# A nanobody against a Zoopagales SCP2 protein

The target is an SCP2 sterol-binding domain-containing protein from Zoopagales.

Target sequence: MPASANDIFKQIATGLEALPQEKRKALVSKTKSVFVFDVKTSSGQEKRTLNLKKDAGSFSEGAAEKPEITIAIAEPDFVALAEGKQNGQKLFMGGKLKIKGNMMLAMKLDGILKELKPQSKL

Starting nanobody, numbered sequentially rather than by an antibody scheme: QVQLVESGGGLVQAGGSLRLSCAASGFTVSDLSMGWYRQAPGKEREFVAAIRYDDGSTYYADSVKGRFTISRDNAKNTVYLQMNSLKPEDTAVYYCAVPFNDYNYDPANVAYWGQGTQVTVSS

Computed backbone of the complex, before any changes:
């Protein structure tokens, strides 16, 4: 079955929870930013907040009020980005990724999402 | 498609004024920090002015402070550079740009450049 935005959100949540505490804190320390994802699906818009700014990070429903970056994107492009089949710069240049805030964070997004993918080789 | 198109350049006498425009497409100008840069003949590109996405704070190179004003018109998705009291030293190609970050406007930290518009200030 093709992945959905909901599948990707669950992957982010479980990936963050699966990281050792030390690695969660390292990711927060090098990122120091709050991301809002605004994903357009066939049924409406889905908003989530990835907080990599303090403590050991969190992933929650809804949009934070003052994120360093908000990403607006359609579901197929979001899935492609999260699966590593597309990158943020190409999506931005094509007009498929709308960015409000810190451009550098948008360009690093695919790497951040890759660090949150579960590993299954054990 | 992301594009930045500058206009409003031209020939002007010293002491005169010009307003440059940068029409953006593919993104909203109030969502990203925007900057103006310039390249004089035989020189490297240099920072002129920036406006920040978050609070609209403006920053200027020392050489243009008090003479140039950066602004934006969100309804037209356009950034402006108002240039007053122009000097021959202001002669350059002026570029609209999107910087990578909001605290270092060095030309090496620009993510996207416009095509440029020529400004020539005669004495």
């Amino acid at each position: 079955m093709p992945a959905s935005a909901n599948d990707i959100f669950k992957q982010i949540a479980t990936g963050l929870e699966a990281l050792p505490q030390e690695k969660r804190k390292a990711l927060v320390s090098k990122t120091k930013s709050v991301f809002v994802f605004d994903v357009k699906t066939s049924s409406g818009q889905e908003k989530r907040t990835l907080n990599l700014k303090k403590d050991a990070g969190s992933f929650s429903e809804g949009a934070a009020e003052k994120p360093e970056i908000t990403i607006a994107i359609a579901e197929p492009d979001f899935v492609a980005l999260a699966e590593g089949k597309q990158n943020g710069q190409k999506l931005f240049m094509g007009g498929k990724l709308k960015i409000k805030g810190n451009m550098m964070l948008a360009m690093k997004l695919d790497g951040i999402l890759k660090e949150l993918k579960p590993q299954s080789k054990l | 498609q992301v594009q930045l198109v500058e206009s409003g350049g031209g020939l002007v006498q010293a002491g005169g004024s010009l307003r440059l425009s940068c029409a953006a497409s593919g993104f909203t100008v109030s969502d990203l920090s925007m900057g103006w840069y310039r390249q004089a003949p035989g020189k490297e590109r240099e920072f002129v002015a920036a406006i920040r996405y978050d609070d609209g704070s403006t920053y200027y190179a020392d050489s243009v402070k008090g003479r140039f004003t950066i602004s934006r018109d969100n309804a037209k998705n356009t950034v402006y550079l108002q240039m007053n009291s122009l000097k021959p030293e202001d002669t350059a190609v002026y570029y609209c740009a999107v910087p990578f970050n909001d605290y270092n406007y060095d030309p090496a930290n620009v993510a996207y450049w416009g095509q440029g518009t020529q400004v020539t200030v005669s004495s």

All structures and outcomes here are computed predictions, untested by experiment.

## The loops facing target residues 100 to 104

Can you say whether Y53W/A111I raises binding?

Result: It doesn't; it lowers predicted binding. In the starting binder, Tyr53 in CDR2 rests against target Gly101, and Ala111 in CDR3 grazes target Met103. Both swaps add bulk, but the mutant cannot be placed reliably on the target, so its contacts cannot tell us which is responsible.

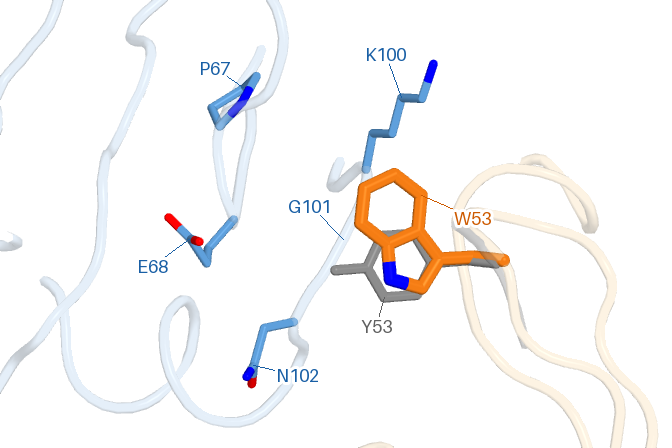
Y53W laid onto the earlier pose, with the old side chain gray, the new one orange, and target Pro67, Glu68, Lys100, Gly101 and Asn102 blue. Here and below, any dashes link polar atoms that lie close in one sampled model; the description keeps to bonds found in a majority of the models.

Is D31Y/N101T harmful or helpful to the complex?

Result: Helpful, by prediction, and both swaps carry forward. Like the aspartate before it, Tyr31 in CDR1 lies against target Lys100 and shares a backbone hydrogen bond with target Gly101. In CDR3, Thr101 keeps the asparagine's contact with target Met104. With the partners unchanged, one possible explanation is that a ring covers the lysine's hydrocarbon stem better, though neither swap is tested alone.

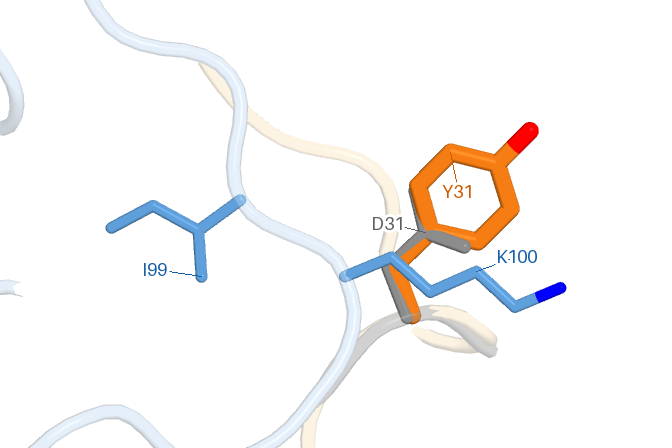
D31Y beside target Ile99 and Lys100.

## CDR1 and the surface around target Phe92

Would L32G/Y53E count as an affinity-maturing change?

Result: No, predicted affinity erodes sharply. Binder Leu32 in CDR1 nestles against a hydrophobic cluster of target Phe92, Ile99 and Met103. Glycine removes that side chain, while glutamate at binder position 53 puts a charge where a ring meets target Gly101. Either could explain why the mutant has no dependable pose.

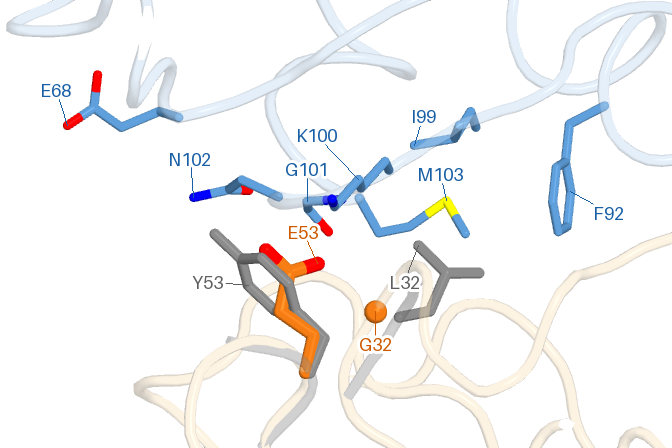
L32G/Y53E laid onto the earlier pose, with target Glu68, Phe92 and Ile99 through Met103.

Does L32S/F100E improve binding to the target?

Result: No, modelled binding is far worse, and the docking becomes uncertain. In the best design so far, Phe100 in CDR3 leans on target Met104 and Met107, with a backbone hydrogen bond to Met104. Making both it and binder Leu32 polar probably leaves greasy target surfaces without suitable partners.

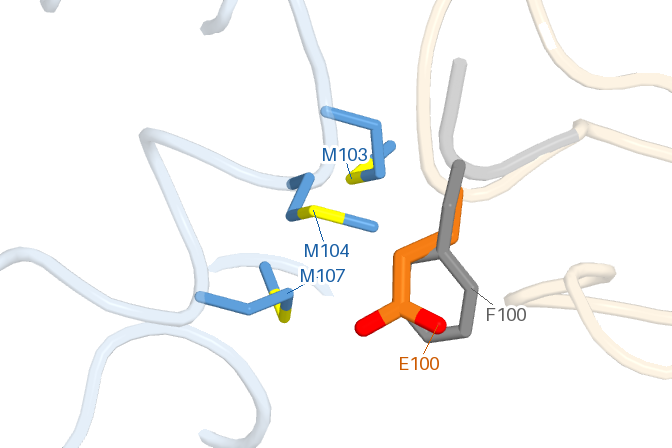
F100E superimposed on the earlier pose, near target Met103, Met104 and Met107.

If our budget covers only mutants that improve binding, does L32F qualify?

Result: It doesn't; predicted binding falls steeply. Phenylalanine is still hydrophobic, yet this swap alone leaves no convincing arrangement of the complex. The space among target Phe92, Ile99 and Met103 seems to select for shape, accepting a branched leucine more readily than a larger, flat ring.

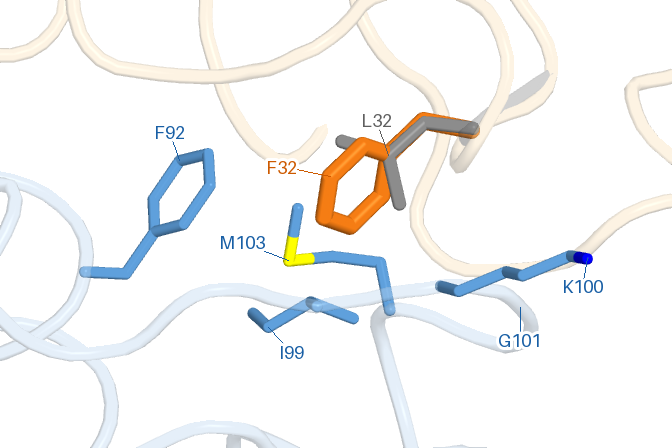
L32F laid onto the earlier pose, among target Phe92, Ile99, Lys100, Gly101 and Met103.

Would you say that F27I raises binding?

Result: It doesn't; computed binding goes down. Binder Phe27 in CDR1 sits against target Phe92, whereas the isoleucine mutant's placement is unsure. Isoleucine is shorter and branches near the backbone, so it may be unable to reproduce the contact between aromatic rings.

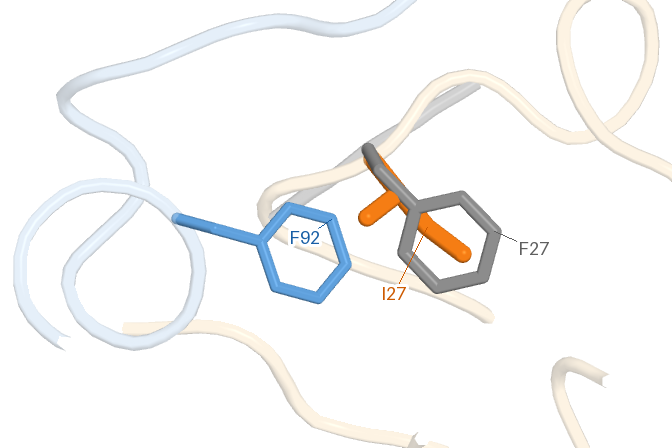
F27I next to target Phe92.

Is G26N/Y31I harmful or helpful to the complex?

Result: Harmful, and strongly so in the prediction. The backbone of binder Gly26 in CDR1 hydrogen-bonds to target Lys98, and asparagine might resist a conformation that glycine adopts easily. Isoleucine also removes the binder's ring from target Lys100. Without a trustworthy pose or separate swaps, both explanations stay open.

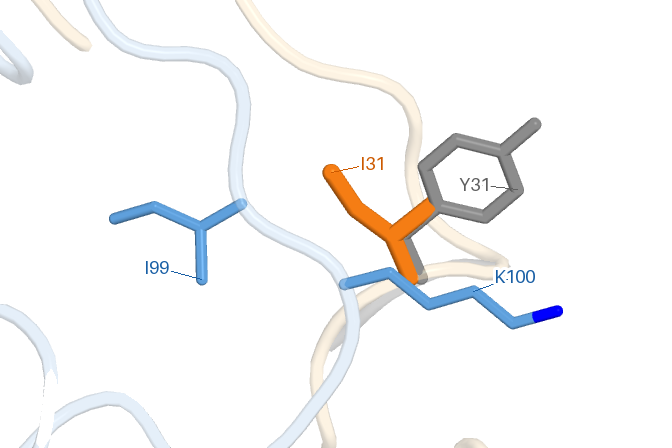
Y31I overlaid on the earlier pose, beside target Ile99 and Lys100.

## Binder position 100 and the neighbouring loops

Would F27R/F100Y be considered affinity-maturing?

Result: No, it is expected to erode affinity severely, and no clear binding mode emerges. Arginine brings a charge to the binder position that meets target Phe92, while tyrosine adds a hydroxyl near target Met104 and Met107. F27I already shows that position 27 is sensitive, so arginine is a reasonable suspect, although tyrosine may contribute.

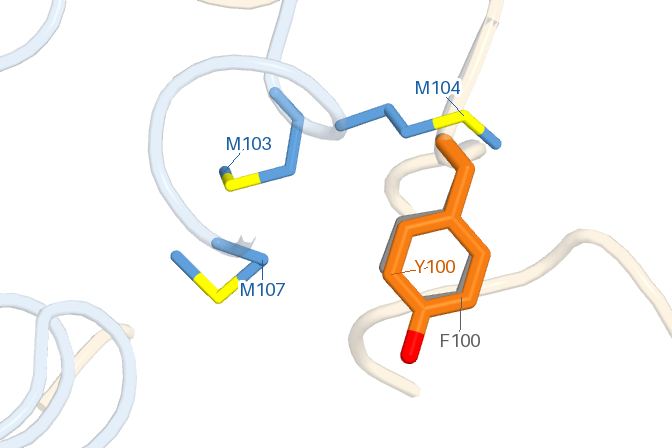
F100Y laid onto the earlier pose, with target Met103, Met104 and Met107.

Does Y53W/F100L improve binding to the target?

Result: Yes, predicted binding improves greatly, making this the best design so far. Where binder Tyr53 meets only target Gly101, the broader Trp53 also reaches target Glu68 and Lys100. Binder Leu100 retains the packing and backbone hydrogen bond with target Met104, while trading Met107 for Met103.

Wider coverage and a better fit among the methionines could both contribute. Recall that Y53W also appears in the first mutant: that loss may reflect A111I or the different surrounding sequence.

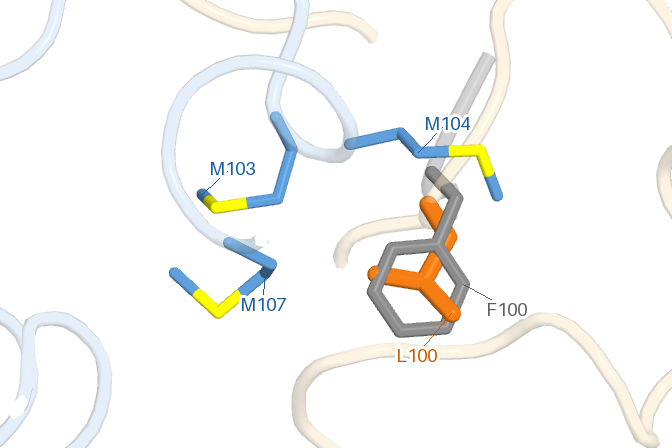
F100L beside target Met103, Met104 and Met107.

## Binder position 31 and the margins of the interface

With a budget only for better binders, does Y31E/Y103D qualify?

Result: It doesn't; expected binding drops a long way. Binder Glu31 keeps the contact with target Lys100 and the backbone bond to target Gly101, and binder position 103 in CDR3 has no lasting target contact before or after. The contacts therefore don't explain the loss. Notice, though, that placing an acid beside a lysine guarantees no gain.

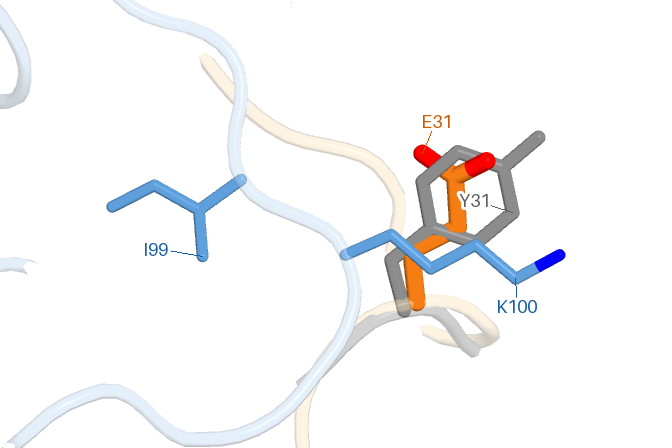
Y31E with target Ile99 and Lys100.

Can you tell whether Y112N raises binding?

Result: It doesn't; predicted binding is about flat, and Tyr112 stays. At this position at the end of CDR3, tyrosine and asparagine both lie against target Met93. That contact apparently has little need of an aromatic ring.

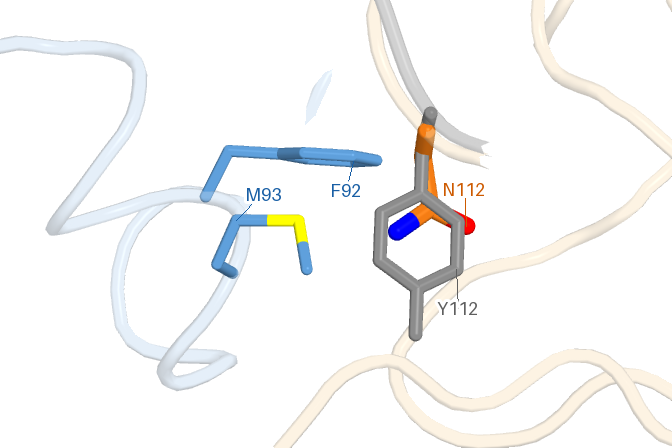
Y112N near target Phe92 and Met93.

Does Y31K/D102L harm or help the complex?

Result: It does substantial harm to the modelled complex, whose geometry becomes unreliable. Binder Lys31 would set a positive charge beside target Lys100 in place of a ring. In CDR3, leucine replaces Asp102, which only brushes the polar target Asn102. Charge repulsion and a poor polar match are both plausible, and this pair cannot separate them.

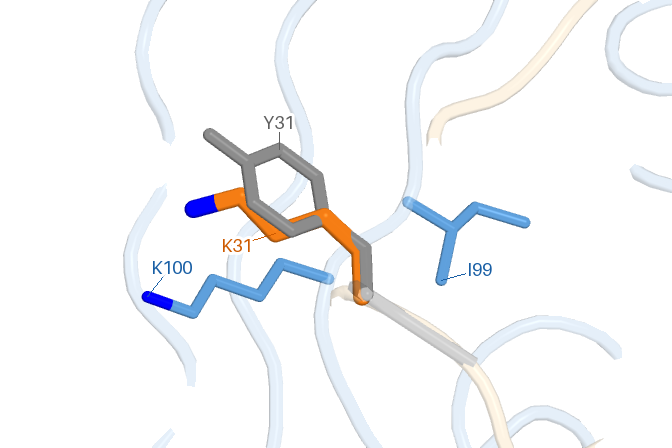
Y31K superimposed on the earlier pose, by target Ile99 and Lys100.

Would you call P99D an affinity-maturing change?

Result: No, computed affinity stays about level, so Pro99 is kept. Proline and aspartate at this CDR3 position both make only glancing contact with target Met103, which may be why such different chemistry matters so little.

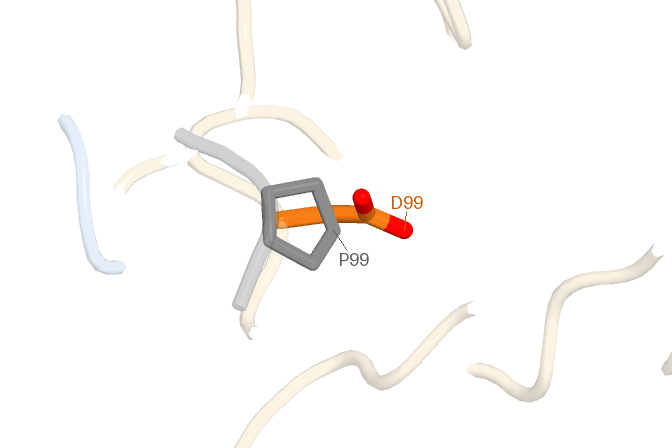
P99D, with no target residue near enough to be drawn.

Does Y31D/R52D improve binding to the target?

Result: No, it makes predicted binding much worse, with no settled pose. Binder position 31 returns to its starting aspartate, giving up the ring against target Lys100. Arg52 in CDR2 has no consistent target partner, but reversing its charge could affect the loop or the binder's overall electrostatics. Every mutant that removes Tyr31 has fared poorly, though always with a second swap alongside.

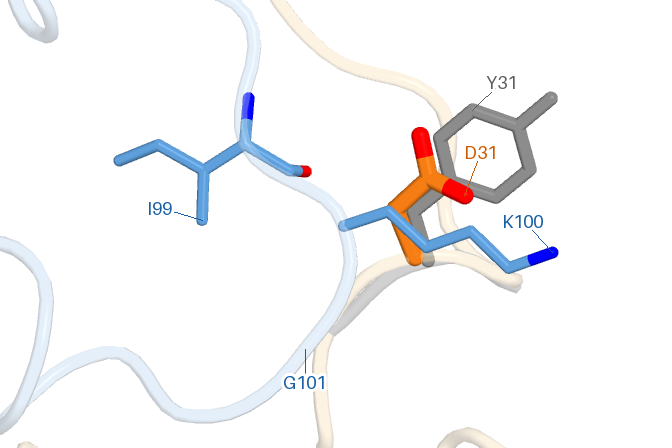
Y31D laid onto the earlier pose, near target Ile99, Lys100 and Gly101.

## CDR2 and CDR3 around target Asn102

If we can afford only improvements in binding, does D102E qualify?

Result: It qualifies; predicted binding goes up, and the swap carries forward. Binder Asp102 scarcely reaches target Asn102, whereas Glu102 hydrogen-bonds to it. The charge is the same, so the extra methylene probably supplies the needed reach. Nearby, binder Leu100 gains a backbone hydrogen bond with target Met103, suggesting that the loop seats more closely.

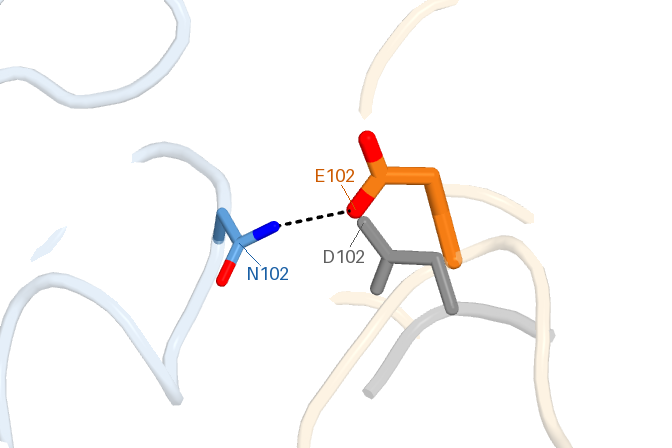
D102E beside target Asn102.

Is W53Y/L100Y harmful or helpful to the complex?

Result: Harmful, according to the prediction. Binder Tyr53 keeps target Gly101 but loses Glu68 and Lys100. Binder Tyr100 preserves the backbone bonds to target Met103 and Met104 and extends its packing from Met104 to Met103 and Met107, yet the hydrogen bond from binder Glu102 to target Asn102 disappears. The added methionine contact seems not to repay these losses, though neither swap can be blamed alone.

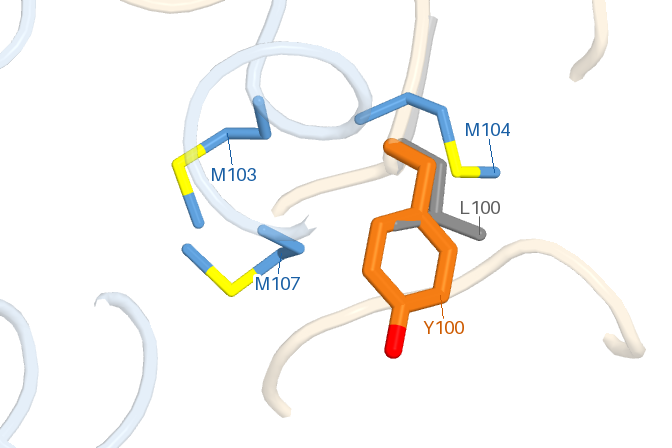
L100Y among target Met103, Met104 and Met107.

## The whole interface

The best design overall carries D31Y/Y53W/F100L/N101T/D102E. It is predicted to bind far better than the starting nanobody, with moderate confidence in the modelled interface.

Final sequence: QVQLVESGGGLVQAGGSLRLSCAASGFTVSYLSMGWYRQAPGKEREFVAAIRWDDGSTYYADSVKGRFTISRDNAKNTVYLQMNSLKPEDTAVYYCAVPLTEYNYDPANVAYWGQGTQVTVSS

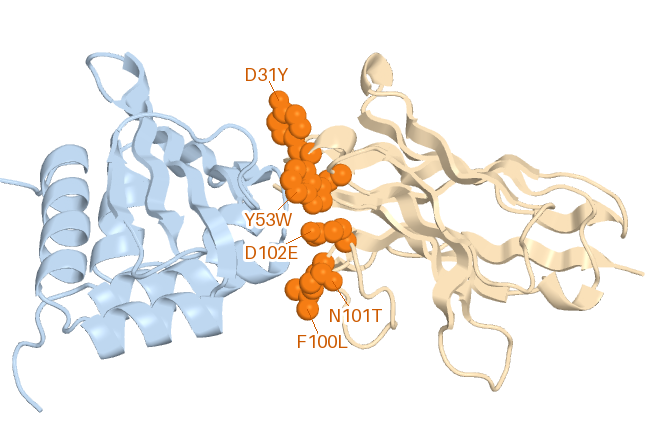
The final complex, with the target pale blue, the binder pale orange, and side chains that differ from the start as orange spheres.

So what does this target want from a binder? Around target Phe92, Ile99 and Met103, the predictions favor hydrophobic side chains of particular shapes: an aromatic Phe27 and a branched Leu32, each supported by a single swap. They also favor broad rings at binder positions 31 and 53 against target Lys100, with binder Leu100 and Thr101 against target Met104, although that evidence comes from paired swaps. At binder position 102, they prefer glutamate, long enough to hydrogen-bond to target Asn102.

Backbone hydrogen bonds complete the modelled interface, joining binder Val2, Gly26 and Tyr31 to target Met93, Lys98 and Gly101 respectively, and binder Leu100 to target Met103 and Met104. Binder positions 99 and 112 each tolerate the one polar replacement tried, without a gain.

The predictions argue against enlarging Leu32 or removing the ring of Phe27. Less directly, they discourage small or polar residues at binder position 32, replacing Gly26, and putting charges at positions 27, 31, 53 or 100, even where a target lysine nearby makes an acid look attractive.